Picture a patch of protein surface that offers a binder two kinds of chemistry side by side. One part is rich in lysines, with long, flexible, positively charged side chains around exposed backbone. The other is aromatic, with a phenylalanine, a tryptophan and a histidine. A binder needs flat, greasy surface for the second part, and polar groups or negative charge for the first, all within a few short loops.

The target is the small ribosomal subunit protein uS8 from an unclassified member of the Parcubacteria group, and the binder is a nanobody. Structures and binding outcomes alike are computed, by a model that scores predicted interfaces; nothing here is measured.

The target chain reads: MLNALLTKIKNGQAVKKETVKEPYSKMNMAVLEILKKYNYIESVSTKSNSQKTIEVKLKYKNNKGVIHGVNNLSLPSRQLYVGYRDIRLVKQGFGLLVLSTPKGIMDGKSARKSKLGGQLLFEIW
The starting nanobody reads: EVQLVESGGGLVQAGESLRLSCAASGSIANANMVGWYRQPPGKQREGVAAIWNNGVIRYAESVKGRFAISKANAKNTVYLQMNSLRPEDTAVYYCKVELNGRDYWGQGTQVTVSS

Computed backbone of the complex, before any changes:
């Protein structure tokens, strides 16, 4: 699940793990590709012939993790949606919004340019 | 309490350079983050460049490769070197320091780039 992935990344960074592992899912992989694109993780790969596990290599600079915070916006009891015109900057542009759109998992800037709204997943900075 | 004063703005031609300075009234050595933001005419304030306490530096995509942020702790000053300026860089530029759980902002300095 996405919440478990985000928790493993944040907790792994806090104890300076090199990698964290999560069961494969299309959603988790799509999220991780966005995080790699924006340099929040070093790399992502799949393990084994069956591709049942994702291995995430965490990113550090000067012995500190590059992720400064994560705000989970996907609650089991409440699903939050936004229209493309209402997509706001995270940390005034230094952070990243990730959302689920009709065209897949997207960062907020790409979604706004494509005029796509969607379900808010999380903010990261 | 920290007061921030920006300087170095002005009117320049496209392709020229400017260096902005942000002088703090107290120590910024332990700041969680220092950064530069800008507000183009009629637009919301946006991030330009930031340095976190772990040394991570982030730039807005539109300025990457042209602008460079630095922090001189001994002088309590944050700098923004702006090279290859373009008309779209025209904005009021603000310095921010995040320190002791609080955000401190300067008054802003105008940068105008003519074509």
């Amino acid at each position: 699940m996405l919440n478990a992935l985000l928790t493993k990344i944040k907790n792994g960074q806090a104890v300076k793990k090199e990698t964290v592992k999560e069961p494969y899912s299309k959603m988790n992989m799509a999220v991780l590709e966005i995080l790699k694109k924006y340099n929040y993780i070093e790399s992502v790969s799949t393990k084994s012939n069956s591709q049942k596990t994702i291995e995430v290599k965490l990113k550090y600079k000067n012995n500190k993790g590059v992720i400064h915070g994560v705000n989970n916006l996907s609650l089991p009891s409440r699903q939050l949606y936004v229209g493309y015109r209402d997509i706001r900057l995270v940390k005034q542009g230094f952070g990243l919004l990730v959302l689920s759109t009709p065209k897949g998992i997207m960062d907020g800037k790409s979604a706004r340019k494509s005029k796509l709204g969607g379900q808010l997943l999380f903010e990261i900075w | 309490e920290v007061q921030l004063v920006e300087s170095g703005g002005g009117l320049v031609q496209a392709g020229e350079s400017l260096r902005l300075s942000c002088a703090a009234s107290g120590s910024i050595a332990n700041a969680n983050m220092v950064g530069w933001y800008r507000q183009p005419p009629g637009k919301q304030r946006e991030g330009v460049a930031a340095i976190w306490n772990n040394g991570v530096i982030r730039y807005a995509e539109s300025v990457k490769g042209r602008f460079a942020i630095s922090k001189a702790n001994a002088k309590n000053t944050v700098y923004l070197q702006m090279n290859s300026l373009r008309p779209e860089d025209t904005a009021v530029y603000y310095c921010k320091v995040e320190l002791n759980g609080r955000d401190y902002w300067g008054q802003g300095t105008q940068v105008t780039v003519s074509s």

Residues are numbered straight along each chain, so antibody numbering schemes don't apply. In the starting model, most of the work falls to the nanobody's CDR2. There, A50 and W52 lie against the target's F94, and W52 also covers H68. N54 rests on K64, and its side chain hydrogen-bonds to the backbone of G65. G55 uses its own backbone to bond to K61, V56 covers K61 and V66, and R58 touches Y40 while its side chain bonds to the backbone of V66 and F94. From the framework, Y37 packs against Q92 and F94, and G47 pairs backbone to backbone with Q92.

The first step takes three replacements together: N32->D in CDR1, with W52->F and N53->D in CDR2. The binder bearing them is predicted to stick to the target worse than the incumbent, which stays. Before the change, W52 covers H68 and F94, N53 only grazes K64, and N32 has no lasting contact. The model settles on no reliable placement for the variant, so the contacts can't say which replacement does the harm.

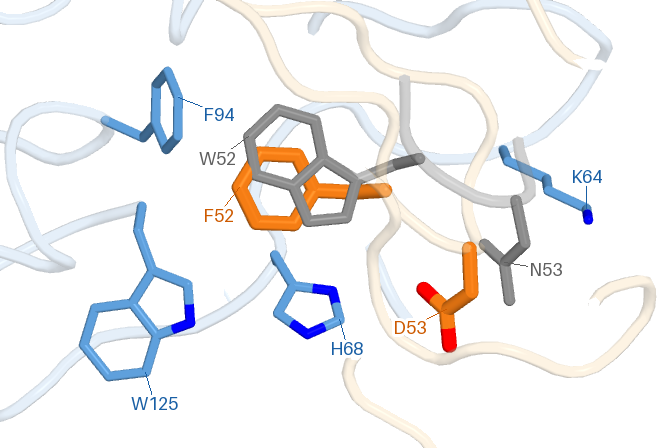
W52->F and N53->D in close-up, old side chains gray and new ones orange, beside the target's K64, H68, F94 and W125 in blue. Only one of the repeated predictions is pictured each time, with dashes for its possible hydrogen bonds; some don't hold up in repeat predictions, and the text doesn't count them.

Next come A50->V, V56->L and R58->N, all in CDR2. This variant has been scored against the incumbent, and its predicted binding is judged far better, so all three are carried forward. V50 keeps the contact with F94. L56 still covers K61 and V66 and now reaches K64 and H68 too, plausibly because leucine is larger than valine. N58 gives up R58's hydrogen bonds and its contact with Y40, but rests on F94. Elsewhere, W52 gains a hydrogen bond to H68 and a contact with W125, and E98 in CDR3 forms a salt bridge with K91. The three changes can't be ranked among themselves.

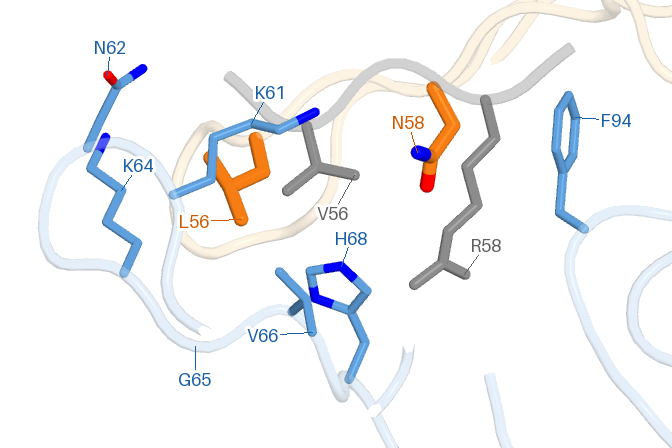
V56->L and R58->N in close-up, with the target's K61, N62, K64, G65, V66, H68 and F94.

On that new incumbent, the replacements are V50->I, N58->T and Y59->A. Computed for this trio: weaker binding to the target, so the incumbent holds. The direct contacts hardly change. I50 and T58 both still rest on F94, and position 59 brushes it before and after. What disappears is the packing of W52 on F94. The trio may disturb the tryptophan indirectly, but the contacts don't show how.

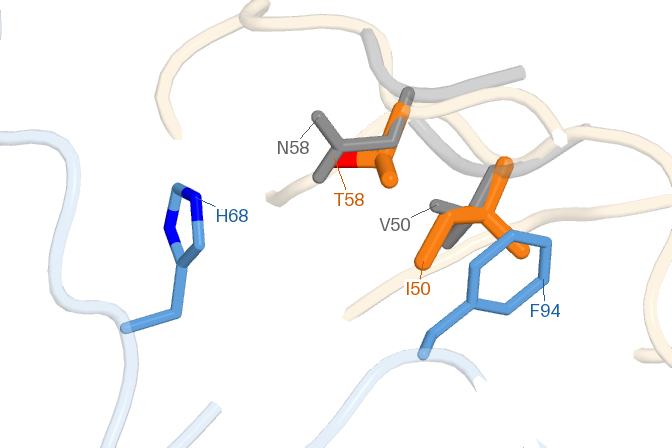
N58->T and V50->I in close-up, with the target's H68 and F94.

Now W52->I and G55->F, again in CDR2. It is a variant whose predicted binding is far weaker than that of the incumbent, and it is dropped. W52 had been bonding to H68 and packing on H68, F94 and W125, while G55 lightly touched K64. The variant gets no dependable pose. A reasonable inference is that isoleucine, with no aromatic face, is a poor substitute in this aromatic corner, though the bulky F55 may share the blame.

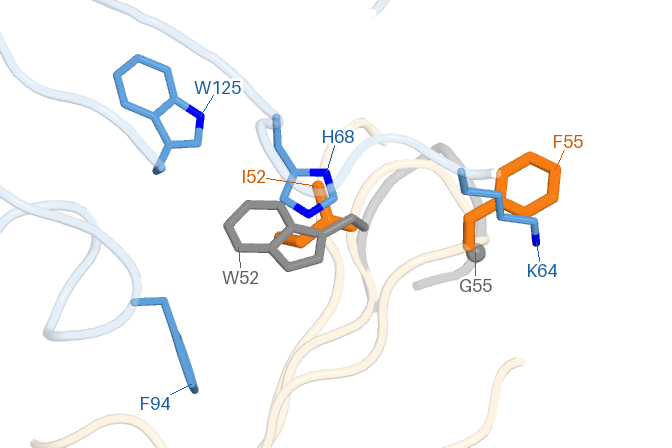
W52->I and G55->F laid onto the earlier design's pose, with the target's K64, H68, F94 and W125.

The following step joins N54->Q and N58->Y in CDR2 with E98->M in CDR3. The binder bearing these is predicted to stick far worse than the incumbent, which remains. N54 had been holding K64 through a backbone hydrogen bond and G65 through its side chain; N58 lay on F94, and E98 paired with K91. The model can't place the variant with confidence. Glutamine carries the same amide on a longer arm, which probably fits less well at K64 and G65, but three changes at once leave that unproven.

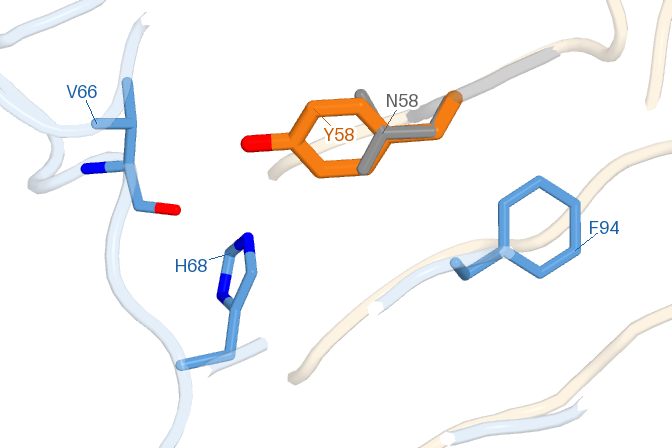
N58->Y laid onto the earlier design's pose, with the target's V66, H68 and F94.

Here the replacements are W52->F and I57->V in CDR2 and E98->Y in CDR3. Scored against the incumbent, this variant is judged better in predicted binding, and all three are kept. F52 touches only H68, losing the hydrogen bond and the contacts with F94 and W125. Position 57 has no steady contact either way. Y98 trades the salt bridge for packing on K91 and W125, which suits an aromatic ring next to a tryptophan. N32 now bonds to W125 and to the backbone of H68, and M33 packs on K91. These gains may outweigh what F52 gives up.

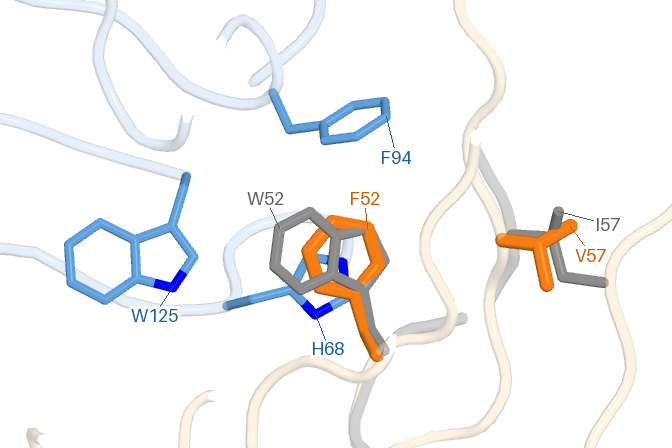
W52->F and I57->V in close-up, with the target's H68, F94 and W125.

With F52 and Y98 now in the incumbent, the next replacements are F52->L, N54->Y and Y98->N. Computed for this set: far weaker binding to the target, and none is retained. They alter the residue on H68, the asparagine holding K64 and G65, and the ring on K91 and W125. No trustworthy pose comes back. Two of the three changes remove an aromatic ring from an aromatic part of the site, a likely cost, but the share of each is unknown.

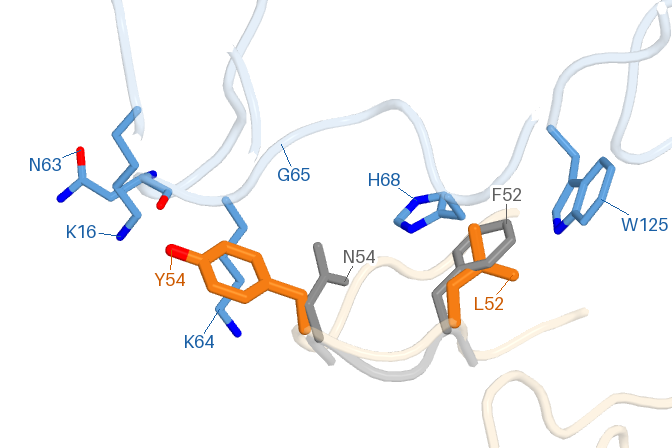
N54->Y and F52->L laid onto the earlier design's pose, with the target's K16, N63, K64, G65, H68 and W125.

Then G55->A and Y59->F in CDR2, with Y98->E in CDR3. Its predicted binding is weaker than that of the incumbent, so the incumbent stands. A55 and F59 keep the same faint contacts with K64 and F94. E98 recovers the salt bridge with K91 but no longer packs on W125. Both N32 hydrogen bonds vanish, along with M33's contact with F94. The charge pair seems not to make up for the lost ring and the CDR1 contacts.

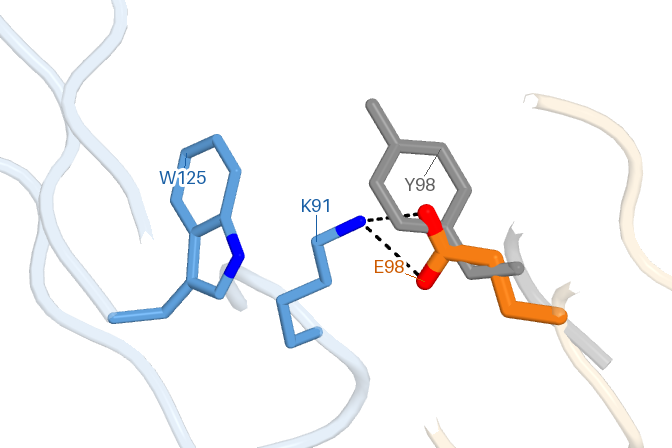
Y98->E in close-up, with the target's K91 and W125.

Three CDR2 replacements follow: F52->S, N54->Q and G55->R. The binder carrying them is predicted to stick far worse than the incumbent and goes no further. F52 had covered H68, N54 had held K64 and G65, and G55 had sat lightly by K64. The variant has no pose firm enough to interpret. Serine is small and polar, so it likely leaves H68 uncovered, but the other two changes could matter as much.

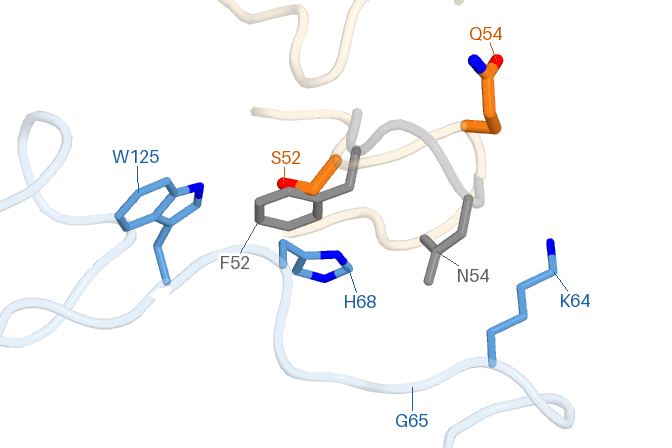
N54->Q and F52->S laid onto the earlier design's pose, with the target's K64, G65, H68 and W125.

Next, L56->R and N58->R in CDR2 come with Y98->I in CDR3. The variant has been scored against the incumbent, and its predicted binding is judged far worse; the incumbent is unchanged. L56 had spread over K61, K64, V66 and H68, N58 had rested on F94, and Y98 had packed on K91 and W125. The modelled complex is too uncertain to yield contacts. R56 would put positive charge beside two lysines, and repulsion is a fair suspicion.

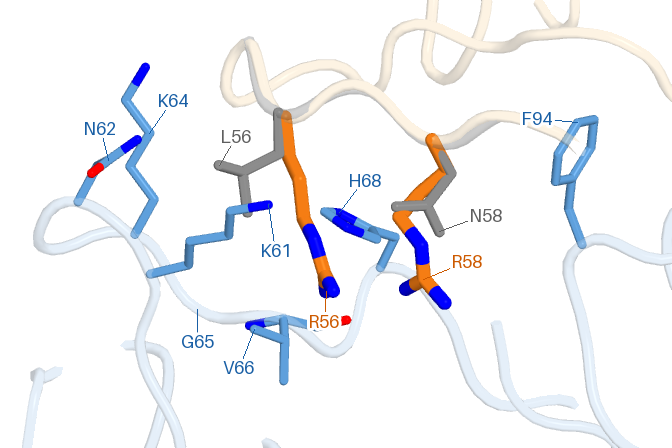
L56->R and N58->R laid onto the earlier design's pose, with the target's K61, N62, K64, G65, V66, H68 and F94.

A pair now: Y59->R in CDR2 and Y98->K in CDR3. Computed for it: far weaker binding to the target, and both are set aside. Y59 had merely brushed F94, whereas Y98 had packed on K91 and W125. Again no reliable arrangement emerges. A lysine at 98 would face the target's K91, like charge against like, which probably hurts; R59 can't be cleared, though.

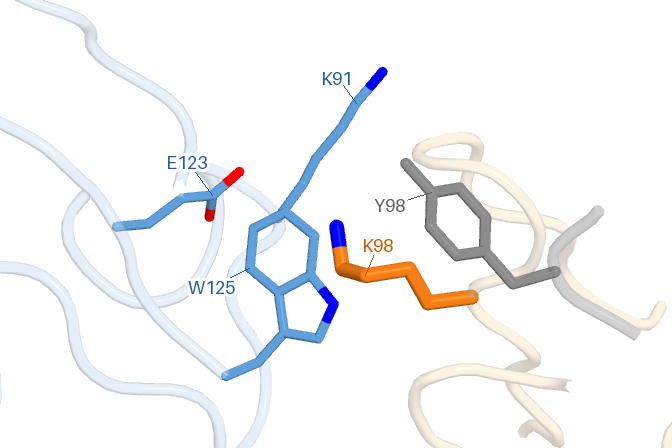
Y98->K in close-up, with the target's K91, E123 and W125.

This step sets V50->A and N58->R in CDR2 beside Y98->E in CDR3. The predicted binding is weaker than that of the incumbent, which survives. A50 still meets F94. R58 keeps that contact too, and its side chain bonds to the backbone of V66 and F94. E98 again pairs with K91. Yet N32 loses both hydrogen bonds and M33 leaves K91. As before with E98, the new charge pair comes with a loss of CDR1 contacts, which may be the larger effect.

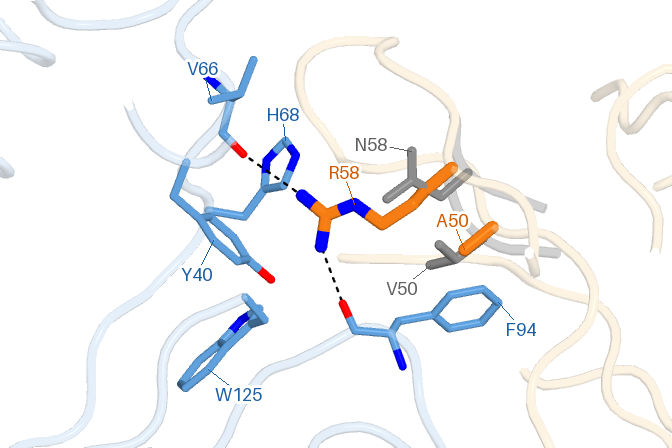
N58->R and V50->A in close-up, with the target's Y40, V66, H68, F94 and W125.

Back within CDR2, the replacements are F52->W, N54->D and L56->V. The binder bearing all three is predicted to stick far worse than the incumbent, and none passes on. The positions involved cover H68, hold K64 and G65, and blanket the patch from K61 to H68. The model offers no pose to lean on. Valine is smaller than leucine and probably covers less of that patch; whether W52 or D54 also hurts stays open.

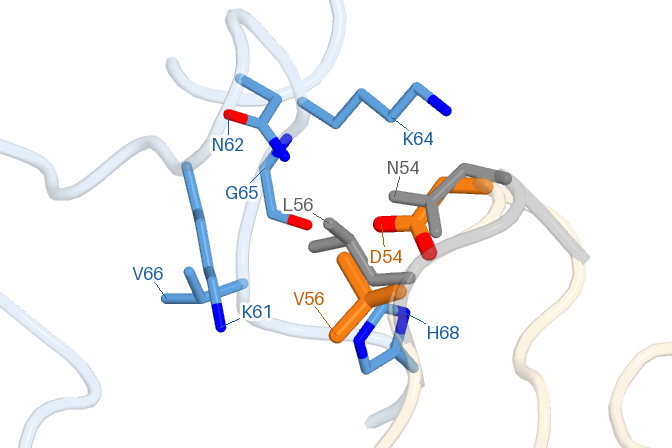
N54->D and L56->V laid onto the earlier design's pose, with the target's K61, N62, K64, G65, V66 and H68.

F52->W returns, this time with Y59->R. Scored against the incumbent, the variant is judged far worse in predicted binding, and F52 stays. This time there are contacts to read. W52 packs on H68 and W125, more than F52 managed, and R59 grazes F94 just as Y59 did. But both N32 hydrogen bonds go, as does M33's contact with K91. Those losses fit the result, though they don't reveal which replacement causes them.

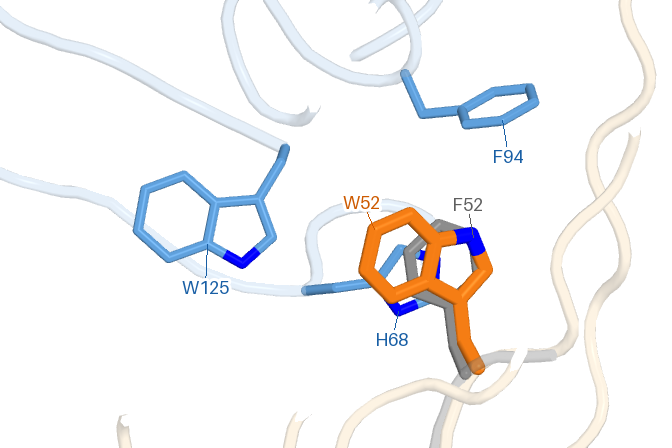
F52->W in close-up, with the target's H68, F94 and W125.

The same F52->W now comes with K96->T in CDR3. Computed for this pair: tighter binding to the target, and both enter the incumbent. W52 hydrogen-bonds to H68 and packs on H68, F94 and W125, as its larger aromatic surface allows. T96 loses the hydrogen bond K96 made to Q92. D103 in CDR3 gains a salt bridge with K91, while M33 leaves F94 and W125, and Y37 leaves F94. The tryptophan's partner evidently matters, but neither change is tested alone.

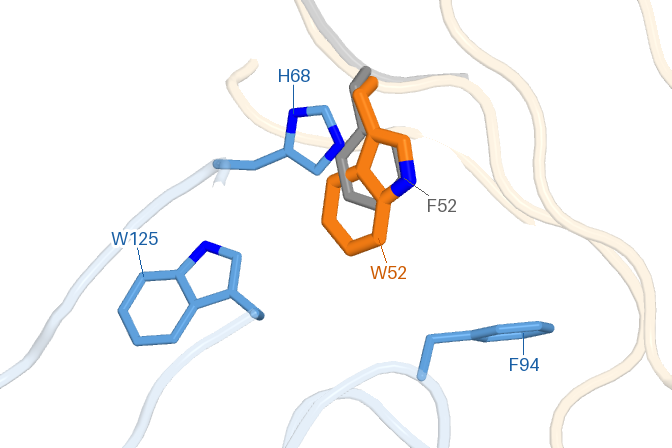
F52->W in close-up, with the target's H68, F94 and W125.

On this incumbent, N32->D in CDR1 joins W52->F in CDR2. The predicted binding is far weaker than that of the incumbent, so neither is adopted. N32 had bonded to W125 and to the backbone of H68; D32 holds nothing steadily. F52 keeps only the packing on H68. Phenylalanine is smaller and has no polar group to replace the lost bond to H68. Both positions lose contacts, so the blame can't be divided.

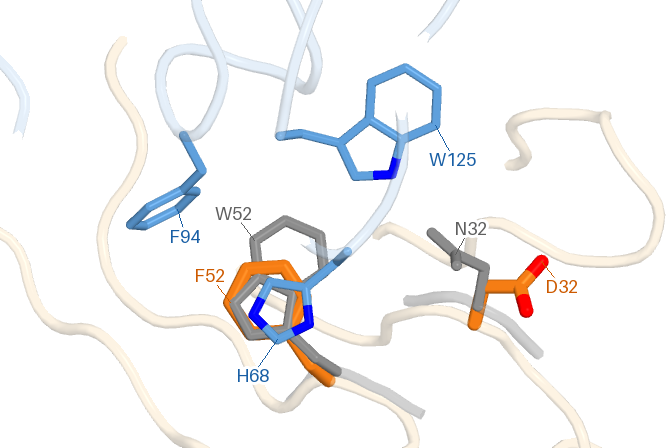
W52->F and N32->D in close-up, with the target's H68, F94 and W125.

Three regions change next: N32->Q in CDR1, V50->I in CDR2 and D103->Q in CDR3. The binder bearing these is predicted to stick far worse than the incumbent, which stays put. Q32 makes neither of N32's hydrogen bonds, and Q103, being neutral, can't form the salt bridge with K91. I50 still rests on F94. Y37 and W105 pick up contacts with K91, F94 and Q92, but G47 loses its backbone pairing with Q92, W52 leaves F94 and M33 leaves K91. The new contacts seem not to compensate.

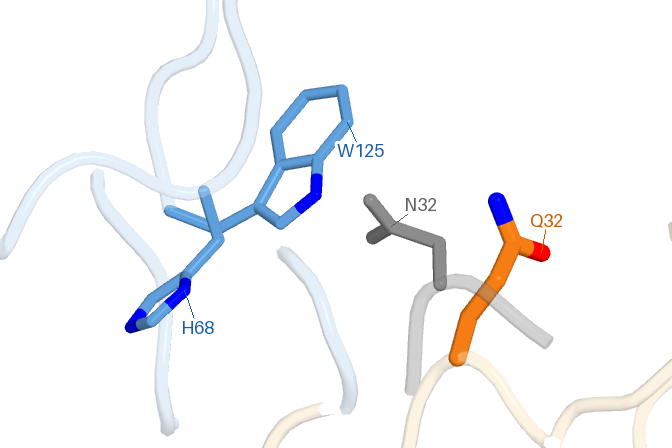
N32->Q in close-up, with the target's H68 and W125.

N58->L in CDR2 is now paired with D103->H in CDR3. Scored against the incumbent, the variant is judged far worse in predicted binding, and the incumbent is kept. N58 had rested on F94 and D103 had paired with K91. No convincing pose is found. Histidine lacks aspartate's dependable negative charge, so it is probably a weak partner for a lysine, but L58 may contribute too.

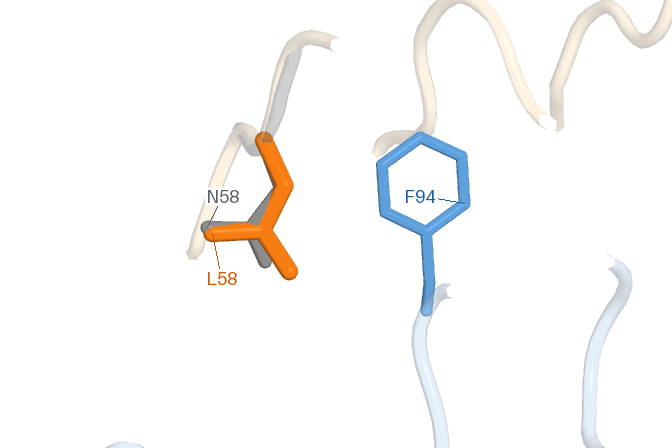
N58->L laid onto the earlier design's pose, with the target's F94.

That closes the run. The best design is the incumbent that took in F52->W and K96->T, and its predicted binding is far better than the start's: EVQLVESGGGLVQAGESLRLSCAASGSIANANMVGWYRQPPGKQREGVAVIWNNGLVNYAESVKGRFAISKANAKNTVYLQMNSLRPEDTAVYYCTVYLNGRDYWGQGTQVTVSS

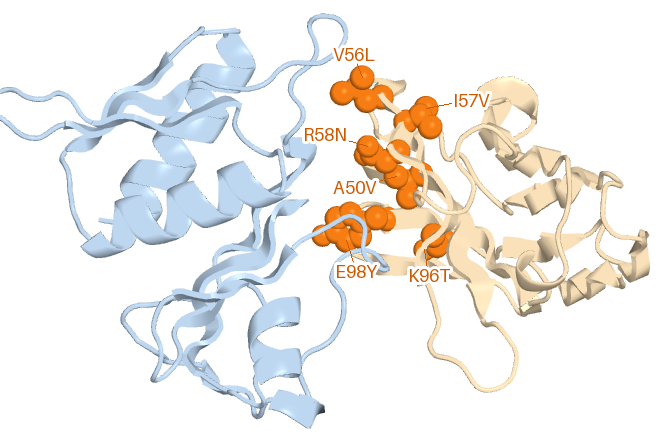
The whole final complex, target pale blue and nanobody pale orange, with the side chains that differ from the start shown as orange spheres.

So what does this target want from a binder, as far as the predictions go? They favor a broad aromatic side chain at 52, over H68, F94 and W125. Tryptophan does this best in the final setting, phenylalanine serves in another, and isoleucine, leucine and serine appear only in losing sets. At 56 they favor leucine, greasy and large enough to span K61, K64, V66 and H68; arginine and a return to valine both sit in losing sets.

Two asparagines look worth keeping. N54 holds K64 and G65, and every set that changes it falls far behind. N32 reaches H68 and W125, and in the final setting neither aspartate nor glutamine keeps its bonds. Small, compact residues suit the stretch beside F94: valine at 50 and asparagine at 58, where none of the alternatives tried on top of them appears in a winning set.

Against K91, the predictions favor tyrosine at 98, which also reaches W125, together with an acid at 103. Avoid adding positive charge near the lysines, and be wary of trading the ring at 98 for a charge pair alone. Leave G55 and Y59 as they are, since no set that changes them wins, light as their contacts are. Most of these replacements were tried in company, so treat each lesson as a strong hint rather than an isolated effect.